# Reshaping a minibinder against RecX

The target was the regulatory protein RecX from Dehalobacter, possibly a single domain of it: MMNRNQASPKKSVLGAALDFLSRRQLSARQLAGKLEAKGYSAEENAEALRKLEEWKYIDDRQYALSYVKSKETRFSRIRICIELQKAGLDNRMISLVMDEYYPEQQEVQNCLLLGRKMFEQEYRKYQKKSLNDQNRNIHPKELYLRKKVGDKLLAKGYQLDIVKKVLEEIIIFDNL

The starting design was a helical minibinder of 75 residues: SPEELAQTTFRQHRTLADNAQRLDTPDPDPAAARELYEDVKAVAERELANPNLSPALRAKFQGIRAEVERNLRAM

Computed backbone of the complex, before any changes:
Amino acid sequence: MMNRNQASPKKSVLGAALDFLSRRQLSARQLAGKLEAKGYSAEENAEALRKLEEWKYIDDRQYALSYVKSKETRFSRIRICIELQKAGLDNRMISLVMDEYYPEQQEVQNCLLLGRKMFEQEYRKYQKKSLNDQNRNIHPKELYLRKKVGDKLLAKGYQLDIVKKVLEEIIIFDNL
Amino acid sequence: SPEELAQTTFRQHRTLADNAQRLDTPDPDPAAARELYEDVKAVAERELANPNLSPALRAKFQGIRAEVERNLRAM
């Protein structure tokens, strides 16, 4: 009977860290968490992180820039800030990166663009529902779409004020 | 300033907790509400781990963490 749990020789902490980094970009805190989960000591982790930061294999500012660029079209500034905080980034660094690369004036426009895409998707669902449902209790088109798109935008972390303004613009121009 | 940044972080938590509460009903997306609640909890715990957090902000983060924990248990 084979032992499925036979341990492999333990890699050095630096070797394990480089393996994690080869798969995706990580913040310093995320990498520390992965090394801890693999059983490396706090001392081993601290030394590896220090070397990797010195050698520029991890860089929390670059992590933040890449994250903002990848998420700004689909998430609010608040949601992105929370995710960067969860990744362990310093609040001052987060503020500087967000102000430069996702300023507040861009957020309303991004919410509108995302909301128009969601509206189109939900409108197609509404059409299918009304064609396939023999029940005459179909919600009014405006009420259905406002609720569905509004809820999706709230889940992306947009403030209610922004969501309301965006929905008013979408409904007026697409349903008049 | 560090105090201003922490106050901004709390307002962000408040906004997400409010969004989660609006989503936390039978018709909307309860999975999205849970995700937002869990995010608020995780960041509140990070802020509370700072021994230099002012007493006023500590009370605010303790309060929103407790609120979110109640809402998560009720789901």

The site ran from RecX Ile78 to Arg92 and across a neighbouring stretch from Lys147 to Leu160. The binder met it with its first two helices. Nothing was measured experimentally; all structures and binding effects are computational predictions.

## Q12M, H13L and V43G

In helix 1, Gln12 lay against RecX Ile78 and Cys81, while His13 grazed Ile82 and Gln85. Val43, in helix 2, touched target Ile82, Gln85 and Lys86. The variant was predicted to bind far better and became the working design.

Met12 kept the old contacts and reached Ile82, which Leu13 also engaged, while Gly43 had no lasting partner. Covering this hydrophobic patch with nonpolar side chains probably helped, although the three edits cannot be credited separately.

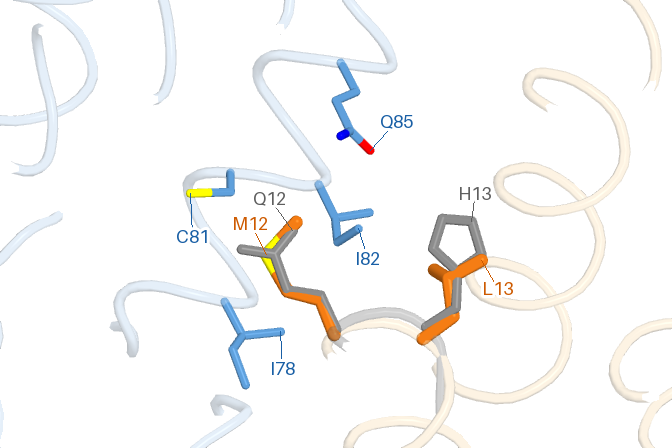
Q12M and H13L beside RecX Ile78, Cys81, Ile82 and Gln85, with old side chains gray, new ones orange and target residues blue. In every panel, a dashed line is a polar contact in that particular model; only those that persist from model to model count as bonds in the text.

## L36V and D39E

In helix 2, Leu36 brushed RecX Arg79, Leu154 and Ala155. Asp39 formed salt bridges with target Arg79 and Lys86, close to the like-charged Glu83. With these edits, the binder likely ranked below the working design.

Val36 made only glancing contact. Glu39 leaned on Ile82 and lost the bridges, yet stayed near Glu83, so the longer acid may have kept the repulsion without the compensation.

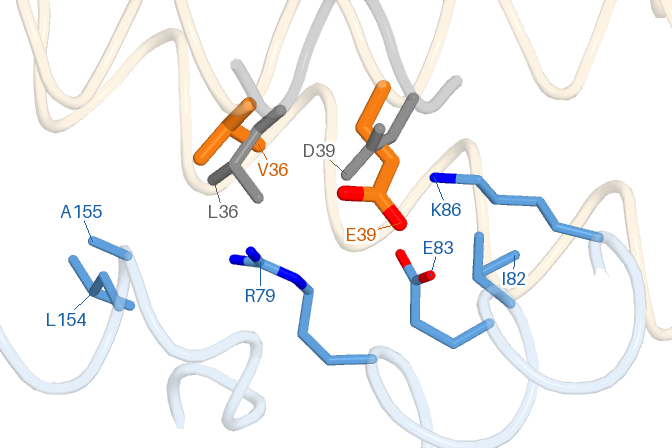
D39E and L36V with RecX Arg79, Ile82, Glu83 and Lys86.

## L23Q and L36M

Leu23, late in helix 1, rested on RecX Asp151, Leu154 and Ala155, and Leu36 skimmed Arg79, Leu154 and Ala155. Carrying both edits, the binder was predicted to engage the target less readily.

Gln23 traded its packing for a hydrogen bond to the Asp151 backbone, and Met36 settled against Ala155. Binder residues 12, 13 and 16 also lost isoleucine contacts. The new bond probably did not repay the lost nonpolar burial.

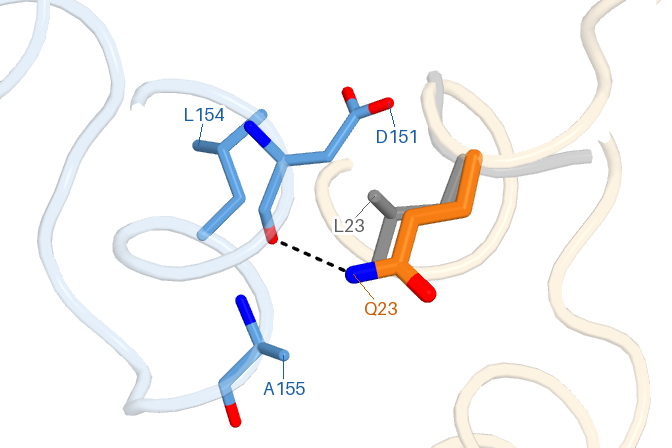
L23Q beside RecX Asp151, Leu154 and Ala155.

## M12K and D39Q

Met12 covered RecX Ile78, Cys81 and Ile82, and Asp39 paired with Arg79 and Lys86. One would expect this variant to bind far more weakly than the working design.

The candidate could not be placed reliably on the target, leaving no contacts to interpret. Burying lysine's charge in a hydrophobic patch is a plausible cause, though the loss of the acid came with it.

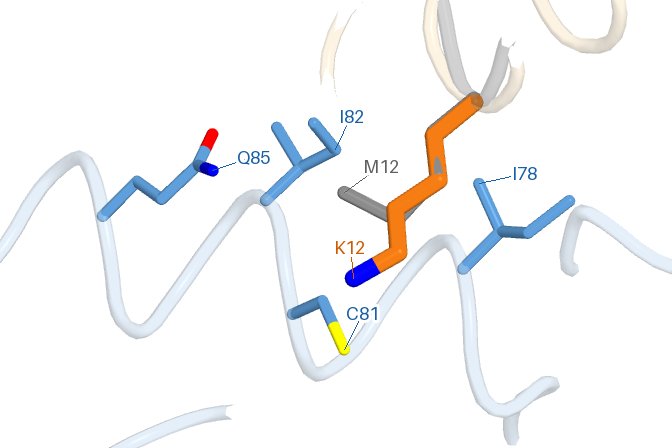
M12K overlaid on the earlier design's pose, with RecX Ile78, Cys81, Ile82 and Gln85.

## L5D and P28G

Leu5, early in helix 1, touched RecX Asn91 and Arg92, while Pro28, in the following loop, had no regular partner. The variant was predicted to bind better, and both edits entered the working design.

Asp5 retained Asn91, and Gly28 came lightly against target Lys147 and Asp151. Binder Leu36 settled onto Arg79, while Asp39 lost its bridge to Lys86. A polar residue may suit this edge, or glycine may have relaxed the loop; the contacts do not decide it.

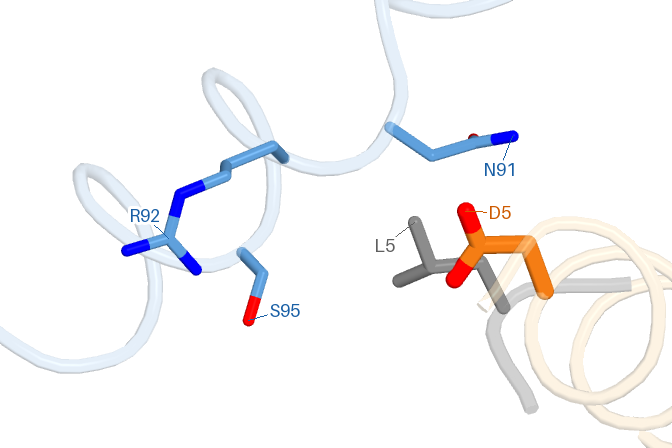
L5D near RecX Asn91, Arg92 and Ser95.

## N19K and L36K

Asn19, in helix 1, hydrogen-bonded to the backbone of RecX Leu154 and Tyr158, and Leu36 lay against Arg79. With two lysines substituted, the binder likely ranked far below the working design.

No dependable binding arrangement emerged. Lysine would struggle to reproduce the short amide's backbone bonds, and at position 36 it would face Arg79's positive charge. Either could have been responsible.

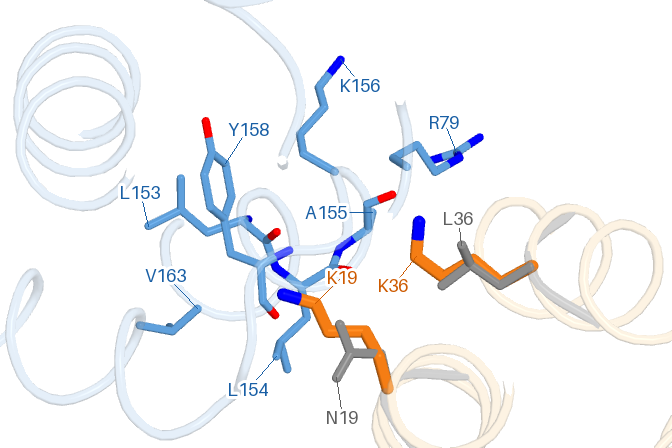
N19K and L36K overlaid on the earlier design's pose, with RecX Arg79, Leu154 and Tyr158.

## D5S, R22K and L23F

Asp5 touched RecX Asn91. Further along helix 1, Arg22 lay across target Leu154 and Leu160, beside Leu23 on Asp151, Leu154 and Ala155. The edited binder was predicted to engage the target much as before, and the working design stood.

All three replacements kept their partners, and Lys22 added a backbone hydrogen bond to target Lys147. Lysine's aliphatic stem and phenylalanine's ring apparently supplied equivalent nonpolar surface.

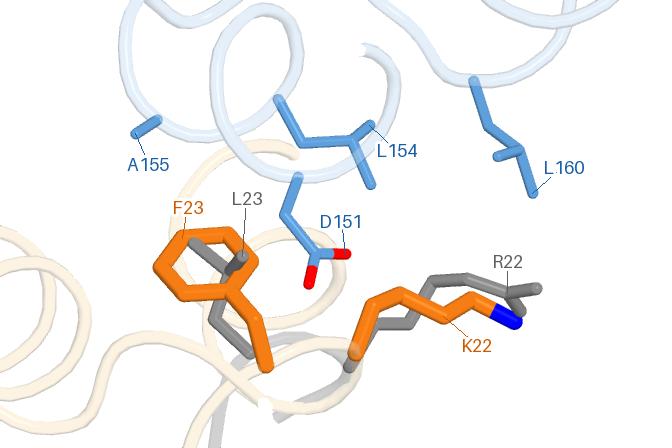
L23F and R22K with RecX Asp151, Leu154, Ala155 and Leu160.

## R22F and D39R

Arg22 rested on RecX Leu154 and Leu160, while Asp39 bridged to Arg79 near Glu83. Compared with the working design, this variant would be expected to bind far more weakly.

Its position on RecX was left unresolved. Charge reversal opposite Arg79 is the natural suspect, but a rigid ring at position 22 may also have fitted badly.

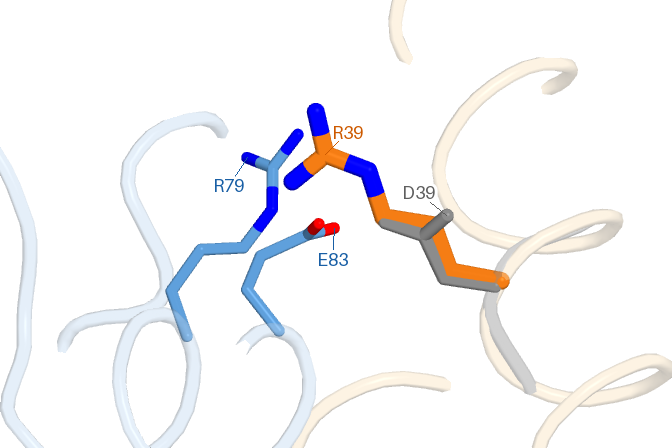
D39R overlaid on the earlier design's pose, with RecX Arg79 and Glu83.

## T15I, L16Y and R46D

Midway along helix 1, Thr15 touched RecX Ile78 and Gln159, and Leu16 touched Ile78. Arg46, in helix 2, leaned on target Lys86. The variant was predicted to bind worse.

Ile15 kept its partners and Tyr16 spread onto Arg79 and Ile82, but Asp46 lost touch with the target. Binder Leu13 left Ile82, Leu36 left Arg79, and Asp39 switched its bridge from Arg79 to Lys86. The bulky tyrosine may have displaced its neighbours.

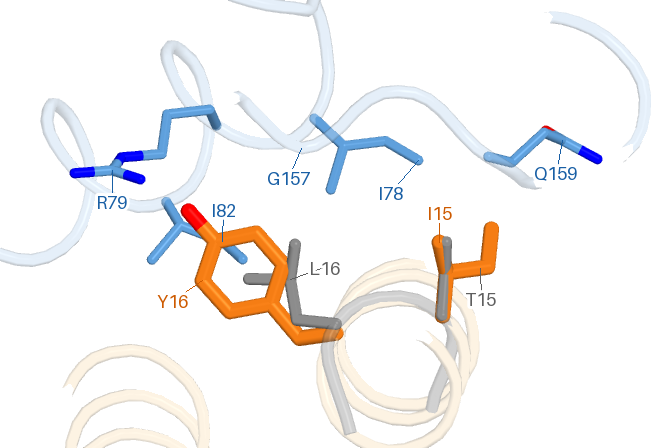
L16Y and T15I with RecX Ile78, Arg79, Ile82 and Gln159.

## D5Q and R22L

Asp5 sat against RecX Asn91, and Arg22 against Leu154 and Leu160. With these edits, the binder likely ranked alongside the working design, which was retained.

Gln5 and Leu22 preserved those contacts. Neither position seemed to need its charge, and Arg22 probably contributed mainly through its hydrocarbon stem.

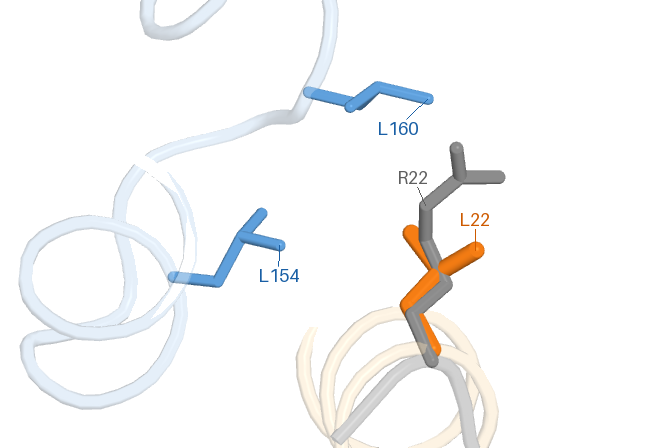
R22L beside RecX Leu154 and Leu160.

## N19V and L23V

Asn19 bonded to the backbone of RecX Leu154 and Tyr158, and Leu23 covered Asp151, Leu154 and Ala155. The doubly edited binder was predicted to engage the target less readily.

Val19 still touched Leu154 but had no side-chain group for hydrogen bonding. The shorter Val23 no longer reached Ala155, which binder Ala32 met instead. Both losses plausibly contributed.

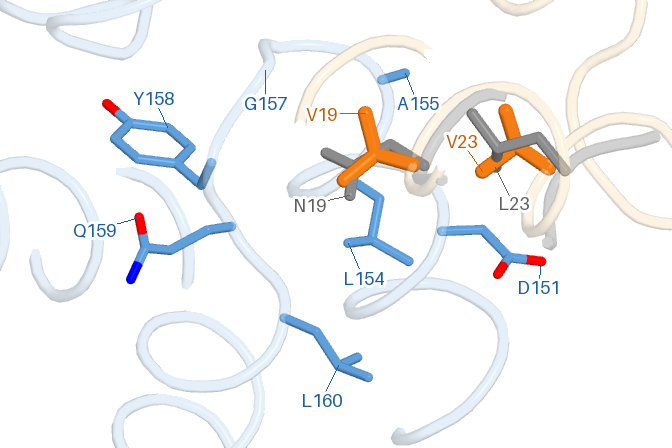
N19V and L23V with RecX Asp151, Leu154, Ala155 and Tyr158.

## D18E, D39A and A74R

Asp18 in helix 1 and Ala74 in helix 3 made no persistent target contact, whereas Asp39 bridged to RecX Arg79 near Glu83. One would expect this variant to bind about as tightly as the working design, which stayed unchanged.

None of the new residues engaged RecX, and binder Glu35 also lost its bridge to Arg79. These bridges therefore looked dispensable, perhaps because removing Asp39 also relieved repulsion from Glu83.

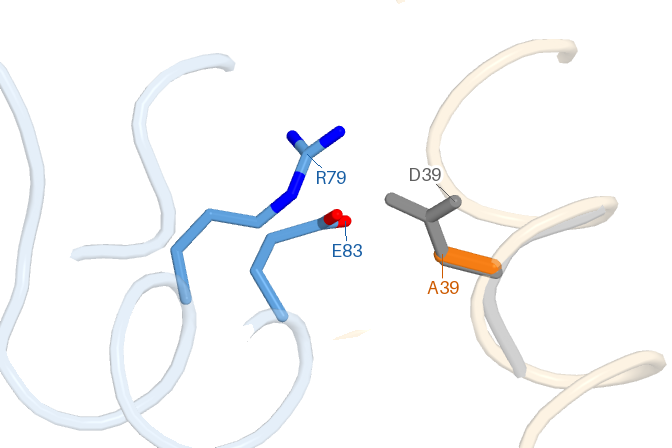
D39A beside RecX Arg79 and Glu83.

## M12W, L23H and D27R

Met12 lay on RecX Ile78, Cys81 and Ile82, and Leu23 on Asp151, Leu154 and Ala155. Asp27, in the binder's loop, grazed target Lys147 and Asp151. The variant was predicted to bind far worse.

Trp12 kept its partners and added Gln85, His23 kept its own, and Arg27 merely brushed Lys147. The contacts do not explain the drop. An oversized indole, a polar ring on a nonpolar surface, or positive charge near Lys147 could each be involved.

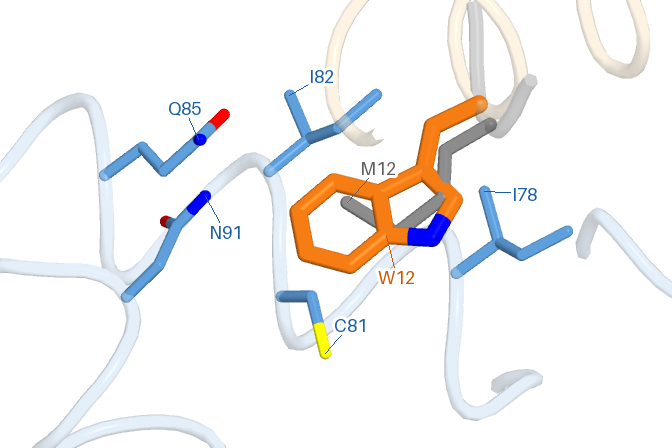
M12W with RecX Ile78, Cys81, Ile82 and Gln85.

## L16H, N19T and A32R

Leu16 contacted RecX Ile78, Asn19 held the backbone of Leu154 and Tyr158, and Ala32, in helix 2, just reached Ala155. With these edits, the binder likely ranked far below the working design.

The modelling gave no trustworthy complex. Histidine would bring polarity against Ile78, threonine might fall short of the backbone, and arginine could crowd Ala155, but their effects cannot be separated.

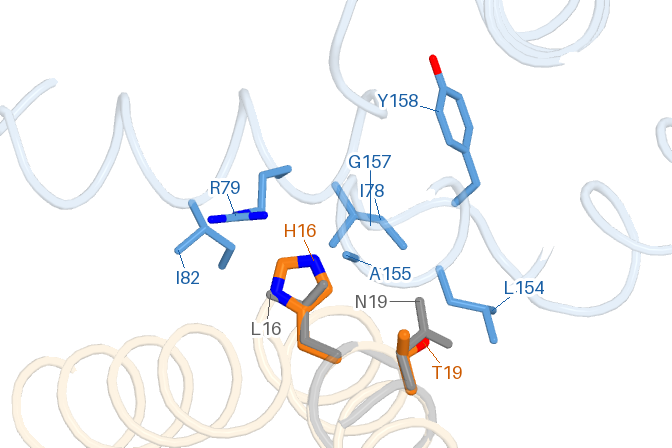
L16H and N19T overlaid on the earlier design's pose, with RecX Ile78, Leu154 and Tyr158.

## M12F, D27W and R46E

Met12 spanned RecX Ile78, Cys81 and Ile82, Asp27 skimmed Lys147 and Asp151, and Arg46 rested on Lys86. So edited, the binder was predicted to engage the target less readily.

Phe12 lost Ile82, and Trp27 remained peripheral. Glu46 formed a salt bridge with target Arg29, and binder Asp39 regained Lys86, without offsetting the decline. Flexible methionine may follow this patch better than a ring does.

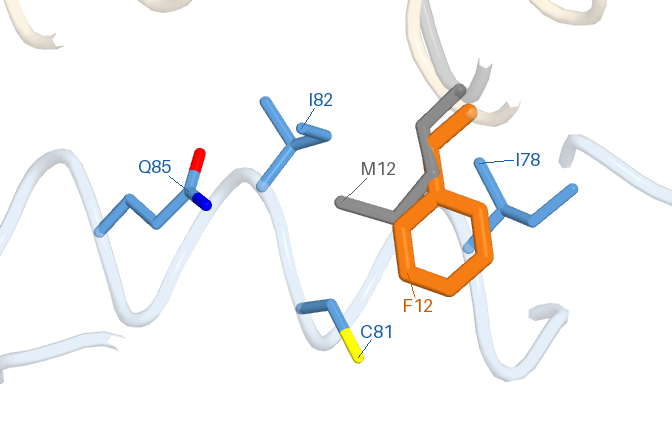
M12F with RecX Ile78, Cys81, Ile82 and Gln85.

## What RecX wants from a binder

The best design carried L5D, Q12M, H13L, P28G and V43G, had a confidently modelled interface, and was predicted to bind far better than the start: SPEEDAQTTFRMLRTLADNAQRLDTPDGDPAAARELYEDVKAGAERELANPNLSPALRAKFQGIRAEVERNLRAM

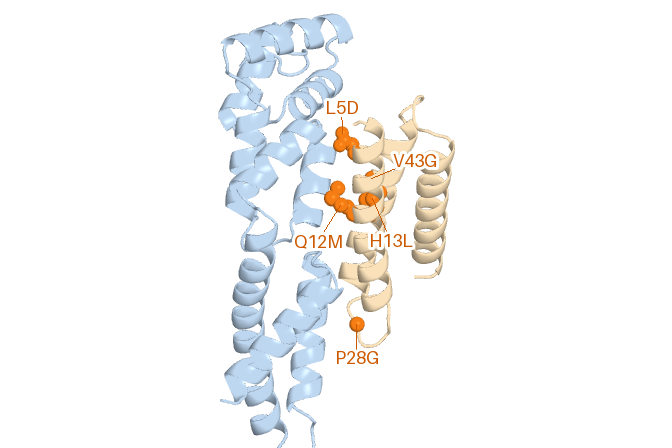
The final complex, with RecX pale blue, the binder pale orange and side chains that differ from the start as orange spheres.

The predictions favor an interface carried by helix 1, with the caveat that every candidate combined edits. Over RecX Ile78, Cys81 and Ile82, they favor flexible aliphatic side chains: Met12, Leu13 and Leu16. At the target's other stretch, they favor Asn19 for its backbone hydrogen bonds and leucine or phenylalanine at binder position 23. Position 22 accepted arginine, lysine or leucine against the target's leucines, and position 5 accepted several polar residues.

In helix 2, the predictions favor keeping Leu36 and Arg46, with aspartate or alanine at 39. They argue against lysine or aromatic rings at 12, replacing Asn19, polar or shortened residues at 23, and positive charge facing RecX Arg79. Overall, well-fitted nonpolar packing and backbone hydrogen bonds appeared to matter more than salt bridges.